# Fitting a minibinder to an ASCH domain-containing protein

A tryptophan stood out at this site, set between a valine and a proline in a loop that led into an aromatic strand. The target was an ASCH domain-containing protein from Bacillota, and the binder was a helical design of 63 residues. Every structure, gain and loss described here was estimated by computation, not measured.

Target sequence: MKQILLSMQPFWKEKIMSGEKIYEYRTRFTDEEVIAYLYVSAPVYGIAGILHLGKKIYLDDWLEKYKDNPEVVSRIMDYKSRKNVVTMPVLSYQETNLITRAELEVALGKFVWPQSYYFLKDDMELTKYIEEHICFVGDKKENCFDNESVDDICKNYR

Starting binder: MYTKEQFDEFVSAMKAGDEIMAEQVLVRMLYAVDSKAEARELLEKIQELFGEDTFESYNDYAQ

A model of the two together, with the target as the first chain:
Amino acid sequence: MKQILLSMQPFWKEKIMSGEKIYEYRTRFTDEEVIAYLYVSAPVYGIAGILHLGKKIYLDDWLEKYKDNPEVVSRIMDYKSRKNVVTMPVLSYQETNLITRAELEVALGKFVWPQSYYFLKDDMELTKYIEEHICFVGDKKENCFDNESVDDICKNYR
Amino acid sequence: MYTKEQFDEFVSAMKAGDEIMAEQVLVRMLYAVDSKAEARELLEKIQELFGEDTFESYNDYAQ
């Protein structure tokens, strides 16, 4: 399974951690299911947490699926107005230690963080460093999609 | 130092609207530069071609 380094704001990471957020939204994303190491932006500035992201779903396919539910359609249209095109189910979240940007710069000499995401190739020093130094905190949290509530579709977060 | 081939690949990806590929190539170039000054010059060149907001979050890297 391919691995990525994915940027995320602390607010959205917290919603994943609480279980409130089970879908990730992007304008563009790879077709493949991925393991995403999170680069958490200001004020954290570091790698913390791992997502398992399922295959992307087009919001236009959700529009067709939920066409008879005006409230859901309205929420999907609102997300599309902010340029979201696809969503990926957050299949699981694993909390980890924090590997700071400063630590990475010292250990590797250079660390480039993503604006959106980039692939972690097996031959990269960064990939090896993450795999050697990341530690799991607590149990993996898996989300269930079998009896999915429509409230989770393009959900409004405060 | 990044290569002309990498820069041309970046430009091609941007013209095709392939921001996923463009970011991959940009990151590769940023790992290839020898200094933050070179990173800044690269980002300035890109932003002259495609607009000041193009990958602007990377400006913090070049500080």
């Amino acid at each position: 399974m391919k691995q990525i380094l994915l940027s995320m704001q602390p607010f959205w990471k917290e919603k994943i951690m609480s279980g409130e957020k089970i879908y990730e939204y992007r304008t563009r994303f790879t077709d493949e299911e991925v393991i995403a190491y999170l680069y958490v932006s200001a004020p954290v500035y570091g790698i913390a947490g791992i997502l398992h992201l399922g295959k992307k779903i087009y919001l236009d396919d959700w529009l067709e699926k939920y066409k008879d539910n005006p409230e859901v359609v309205s929420r999907i249209m609102d997300y599309k107005s902010r340029k979201n095109v696809v969503t990926m189910p957050v299949l699981s979240y694993q909390e980890t230690n924090l590997i700071t940007r400063a630590e990475l710069e010292v250990a590797l000499g250079k660390f480039v963080w993503p604006q959106s995401y980039y692939f972690l190739k097996d031959d990269m020093e960064l990939t090896k460093y993450i795999e050697e130094h990341i530690c799991f905190v607590g149990d993996k949290k898996e989300n269930c999609f079998d009896n999915e509530s429509v409230d989770d579709i393009c959900k409004n977060y405060r | 130092m990044y290569t002309k081939e990498q820069f041309d690949e970046f430009v091609s990806a941007m013209k095709a609207g392939d921001e996923i590929m463009a970011e991959q190539v940009l990151v590769r170039m940023l790992y290839a530069v020898d200094s933050k000054a070179e990173a800044r010059e690269l980002l300035e060149k890109i932003q002259e071609l495609f607009g000041e907001d193009t990958f602007e979050s990377y400006n913090d890297y070049a500080q």

The binder's helix 2 lay along the target from Lys110 to Phe119 and also reached target Arg28 and Phe29. Helix 4 met the loop around that tryptophan, Trp113. Each mutant was made from the parent, meaning the best design up to that point.

## 1. I20E and E23Y

Upon I20E and E23Y, the complex was predicted to form less readily. In helix 2, Ile20 had rested against target Arg28 and Phe29, whereas glutamate let go of the arginine and hydrogen-bonded to target Tyr117. Binder Glu23 had bonded to the backbone of target Gln115 and Ser116, but tyrosine reached only Gln115. Either substitution could have been responsible, and neither was kept.

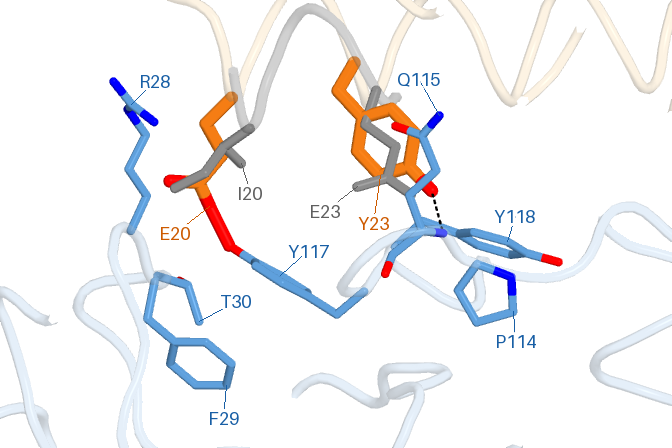
I20E and E23Y near target Arg28, Phe29, Gln115 and Tyr117, with old side chains gray, new ones orange and target residues blue. Each close-up shows one of several predicted models, with close polar atoms joined by dashes; the text goes by what most predictions agree on, which may be fewer bonds.

## 2. E56K

The thing to know about E56K is that it strengthened the modelled interaction. This helix 4 position only grazed target Gln115, before and after, so the contacts did not explain the gain. Reversing the charge may have helped at longer range. This mutant became the parent.

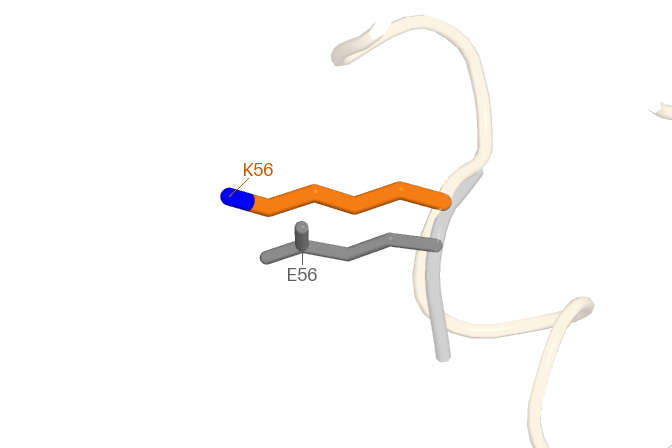
E56K, with no target residue close enough to be drawn.

## 3. Y61M

My read on Y61M was a probable loss in computed affinity. The parent's Tyr61, in helix 4, lay against target Lys110, Val112 and Trp113. Methionine kept the valine and tryptophan but lost the lysine, suggesting that a broad ring covered this loop better than a slim, flexible chain. Tyr61 stayed.

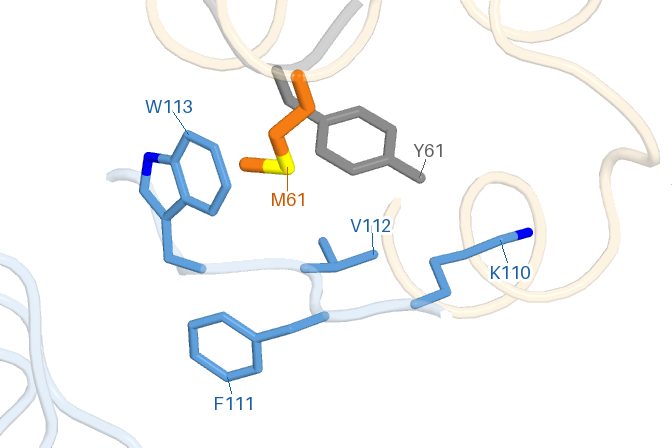
Y61M beside target Lys110, Phe111, Val112 and Trp113.

## 4. E23Y and Y61H

When the binder took on E23Y and Y61H, the result was a large predicted loss of binding. Tyr23 again missed the backbone of target Ser116, while the smaller, more polar His61 touched only target Val112. Both helices had given up contacts, which may account for the size of the drop, and the parent was retained.

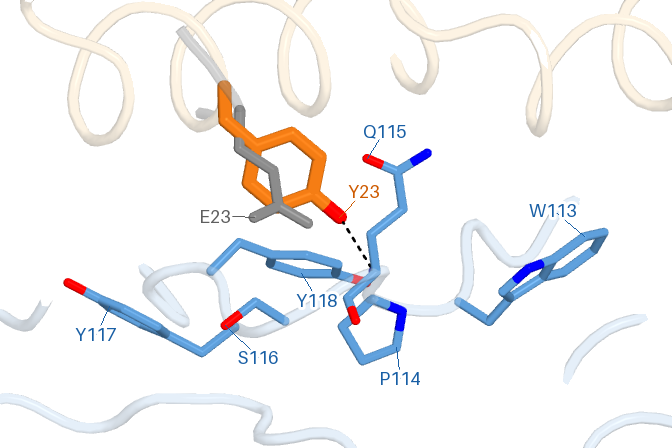
E23Y alongside target Pro114, Gln115, Ser116 and Tyr117.

## 5. Q24F and F55L

Q24F with F55L appeared to impair binding in the model. From helix 2, Gln24 had hydrogen-bonded to the backbone of target Tyr117 and Phe119, a job suited to an amide that can both donate and accept. Phenylalanine leaned on target Phe119 and Lys121 but could make no such bonds. Binder loop position 55 stayed on the fringe of target Gln115. I suspected Q24F, though the pair did not isolate it, and both were dropped.

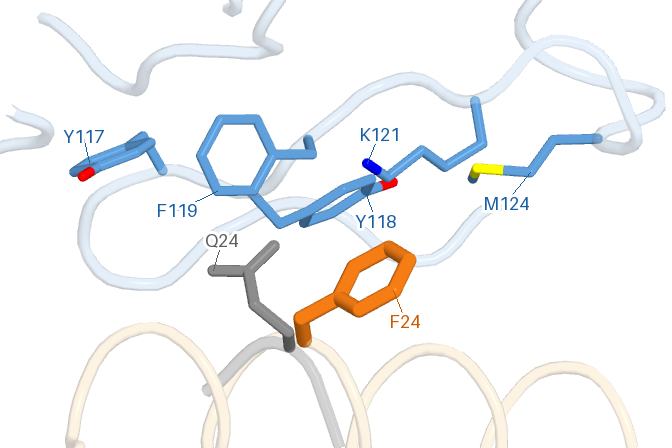
Q24F near target Tyr117, Tyr118, Phe119 and Lys121.

## 6. E19D and F55D

E19D with F55D appeared highly detrimental to predicted binding. The shorter Asp19, in helix 2, preserved the salt bridge to target Arg28, and Asp55 lost only a glancing contact with target Gln115. However, binder Tyr58 came away from target Val112, Pro114 and the Gln115 backbone. Perhaps a charge in place of Phe55 unsettled the adjoining helix 4. The parent stood.

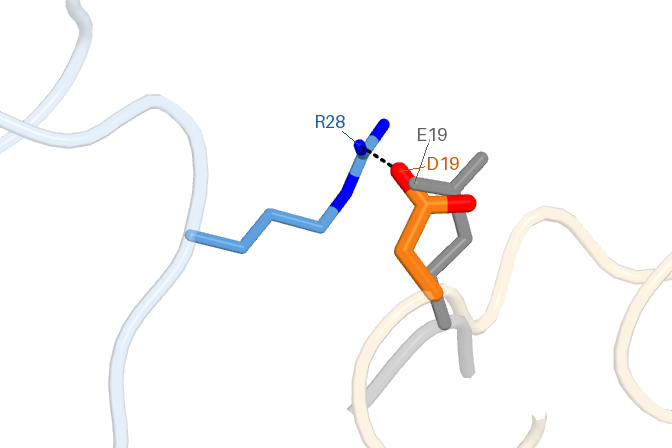
E19D beside target Arg28.

## 7. D60W and Y61D

Upon D60W and Y61D, the complex was expected to form far less readily. Binder Trp60 settled against target Trp113, which Asp60 had hardly reached, but Asp61 kept none of the tyrosine's contacts. A short carboxylate was presumably a poor match for the target's hydrophobic Val112 and Trp113. Neither substitution went forward.

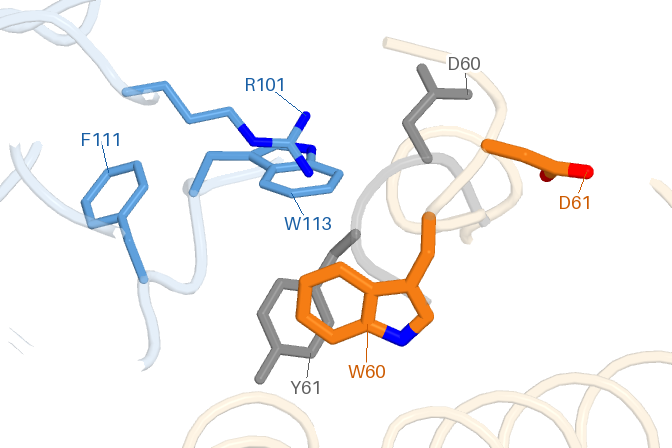
D60W and Y61D near target Arg101, Phe111 and Trp113, with the old binder superimposed on the new pose.

## 8. S57G and D60M

The main point about S57G with D60M is that it greatly weakened the computed interaction. In helix 4, Ser57 had held target Gln115 through backbone and side chain, and glycine retained only the backbone hydrogen bond. Binder Met60 found no lasting partner. Glycine also tends to loosen helices, a plausible contribution that this pair could not establish. The parent was unchanged.

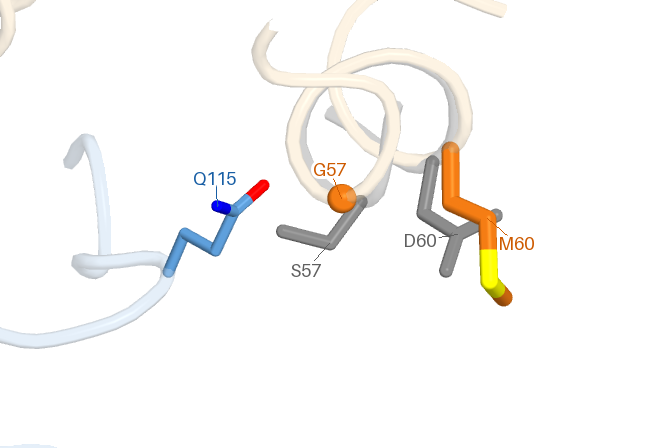
S57G and D60M with target Gln115.

## 9. Q24I

I read Q24I as a probable large loss in predicted affinity. Isoleucine still touched target Phe119, but gave up the contact with Tyr118 and the hydrogen bonds to the strand's backbone. Coming alone, this substitution was good evidence that the strand, for all its aromatic side chains, called for a polar partner here. Gln24 stayed.

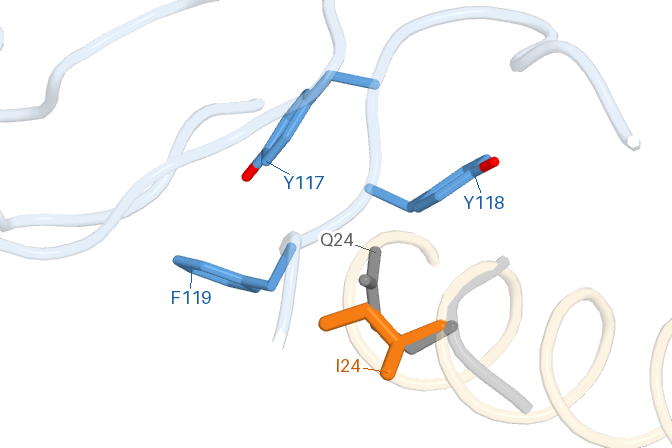
Q24I against target Tyr117, Tyr118 and Phe119.

## 10. Q24K and Y31V

Giving the binder Q24K and Y31V brought a severe loss of modelled binding. The mutant could not be placed reliably, so only the old contacts offered clues. In helix 2, Tyr31 had covered target Lys110, Phe111 and Val112 while hydrogen-bonding to Tyr118 and the Val112 backbone. Valine lacks that reach and hydroxyl, and lysine lacks glutamine's acceptor, so both may have contributed. Both were discarded.

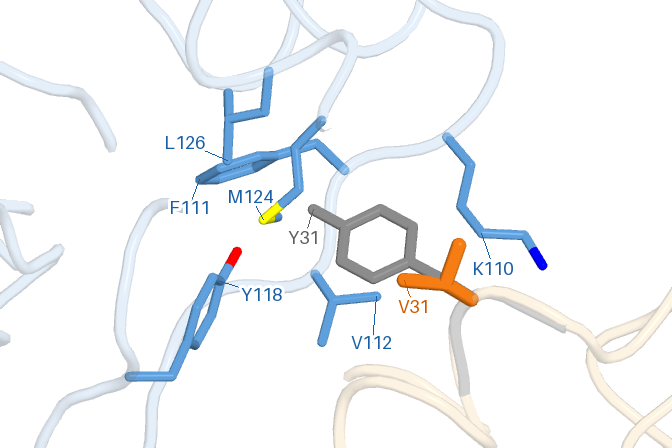
Y31V near target Lys110, Phe111, Val112 and Tyr118, with the mutant superimposed on the parent's pose.

## 11. V27A and A32E

V27A with A32E appeared to improve predicted binding. In helix 2, Val27 had touched target Val112 and Tyr118, and alanine kept only Tyr118. Binder position 32 merely brushed target Lys110 in either form, so the contacts offered no clear reason. Alanine might have favored the helix or eased crowding, and glutamate might have felt the lysine's charge. Both joined E56K in the new parent.

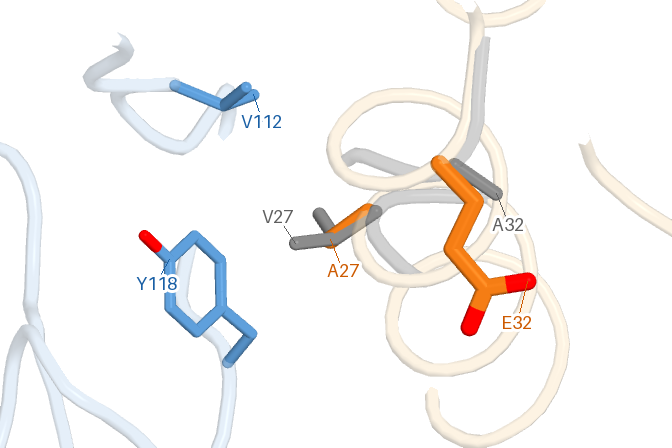
V27A and A32E with target Val112 and Tyr118.

## 12. R28F and F55Y

R28F with F55Y looked very damaging to computed binding. The binder's own Arg28, in helix 2, had formed a salt bridge with target Asp123 and lain against Met124. Phenylalanine touched target Lys121 and Met124 but forfeited the charge pair. Binder Tyr55 moved onto target Gln115, while binder Ser57 lost its hold there. The new packing seemed a poor trade, and the parent remained.

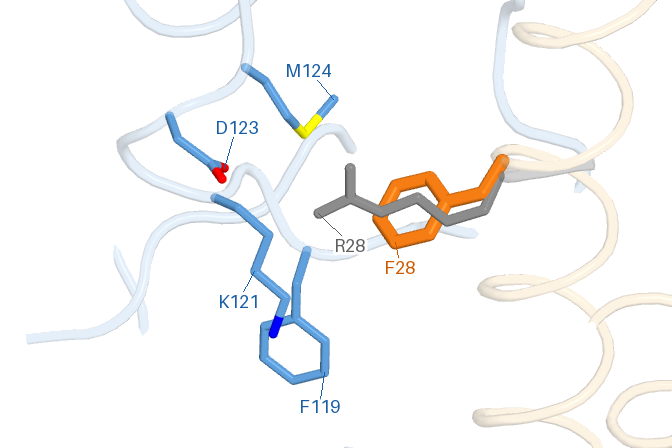
R28F near target Phe119, Lys121, Asp123 and Met124.

## 13. E23V and V33Q

Upon E23V and V33Q, the modelled complex formed much less readily. No trustworthy arrangement emerged. A valine side chain could not have replaced the bonds from binder Glu23 to the target backbone. Val33, in a binder loop, had bonded to target Lys110 through its main chain, which glutamine could in principle also do. That made E23V my likelier suspect, but neither was kept.

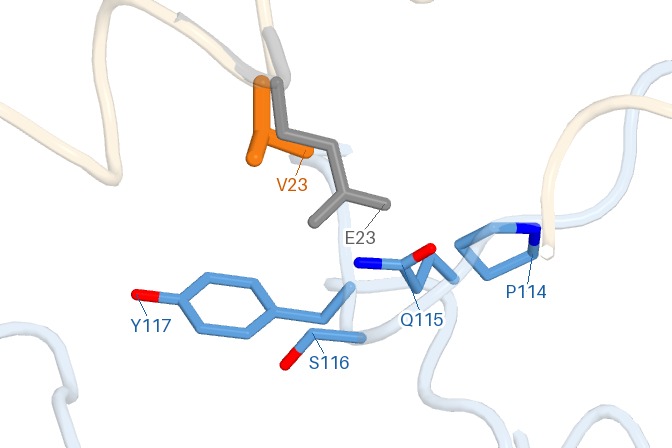
E23V near target Pro114, Gln115, Ser116 and Tyr117, with the mutant overlaid on the parent's pose.

## 14. R28D

What mattered about R28D was that it sharply weakened the predicted interaction. The binder's position became uncertain, leaving no new contacts to interpret. A short acid facing target Asp123 would be expected to turn attraction into repulsion and to fall short of target Met124. The binder kept its arginine.

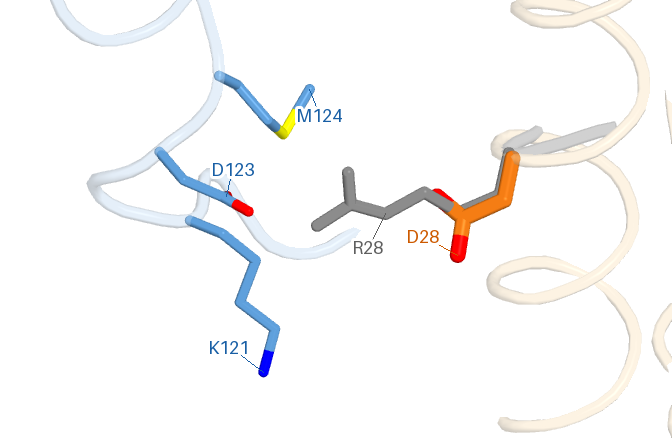
R28D near target Lys121, Asp123 and Met124, with the mutant overlaid on the parent's pose.

## 15. E19Y and R28E

My reading of E19Y with R28E was a probable steep fall in computed affinity. The binder sat differently: Tyr19 had no stable partner, and Glu28 now paired with target Arg28, formerly the partner of binder Glu19. The bridge to target Asp123 was gone. This suggested that the parent's charges helped set the register of helix 2, and they were retained.

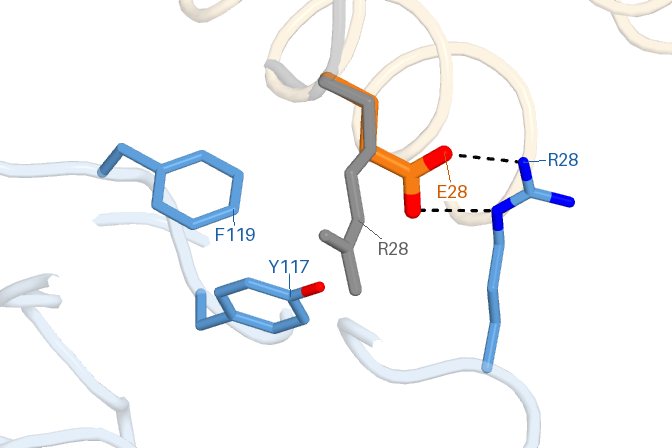
R28E with target Arg28, Tyr117 and Phe119, with the old binder superimposed on the new pose.

## 16. L30M and Y31L

Once the binder took on L30M and Y31L, the prediction was a large loss of binding. In helix 2, Met30 reproduced leucine's contacts with target Lys110 and Val112. Binder Leu31 also touched those residues, but lost target Phe111 and the hydrogen bonds to Tyr118 and the Val112 backbone. The missing ring and hydroxyl were the likelier cause, though Y31L was not tested alone. The parent stood.

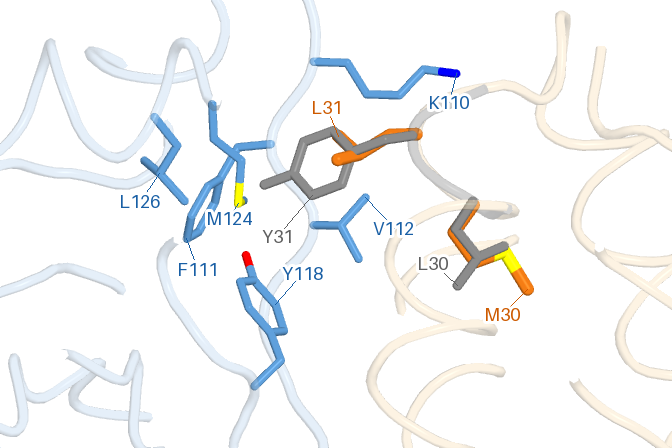
L30M and Y31L beside target Lys110, Phe111, Val112 and Tyr118.

## 17. E19T and E23G

E19T with E23G appeared to impair modelled binding. Binder Thr19 lost the salt bridge to target Arg28, and Gly23 lost the bonds to the backbone of target Gln115 and Ser116. The binder's neighboring Asp18 took over the bridge, which may have cushioned the loss. Neither substitution was carried forward.

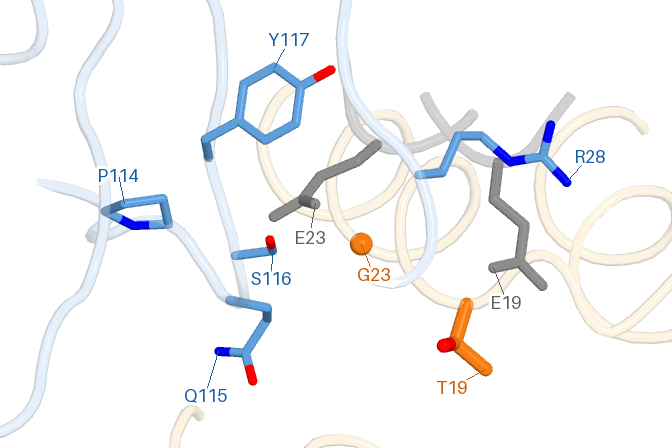
E19T and E23G near target Arg28, Gln115 and Ser116.

## The final design and what the target wanted

The best design was mutant 11, carrying V27A, A32E and E56K, and it was predicted to bind far better than the starting binder.

Final sequence: MYTKEQFDEFVSAMKAGDEIMAEQVLARMLYEVDSKAEARELLEKIQELFGEDTFKSYNDYAQ

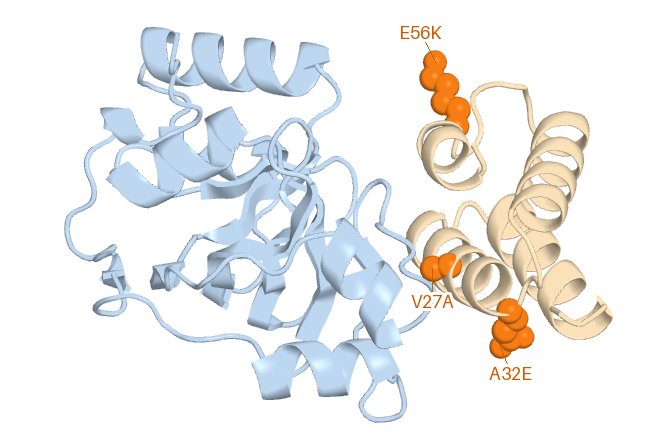
The whole final complex, with the target pale blue, the binder pale orange and the side chains of V27A, A32E and E56K as orange spheres.

The predictions favored a helix 2 that met the target's backbone with polar side chains: Glu23 for target Gln115 and Ser116, and Gln24 for target Tyr117 and Phe119. They also favored matched charges, with binder Arg28 opposite target Asp123 and, less certainly, binder Glu19 opposite target Arg28. Around the target's Val112 loop they preferred tyrosines at binder positions 31 and 61. Binder Ile20, Leu30, Ser57 and Tyr58 added packing, although Tyr58 was never varied.

The clearest things to avoid, each tested alone, were isoleucine at binder position 24, aspartate at 28 and methionine at 61. Every mutant replacing binder Glu23, Tyr31 or Phe55 also fared worse, but always alongside another substitution. The predicted gains came from leaving the hydrogen-bonding and salt-bridging side chains intact, placing lysine at the peripheral position 56, and combining a small alanine at 27 with glutamate at 32.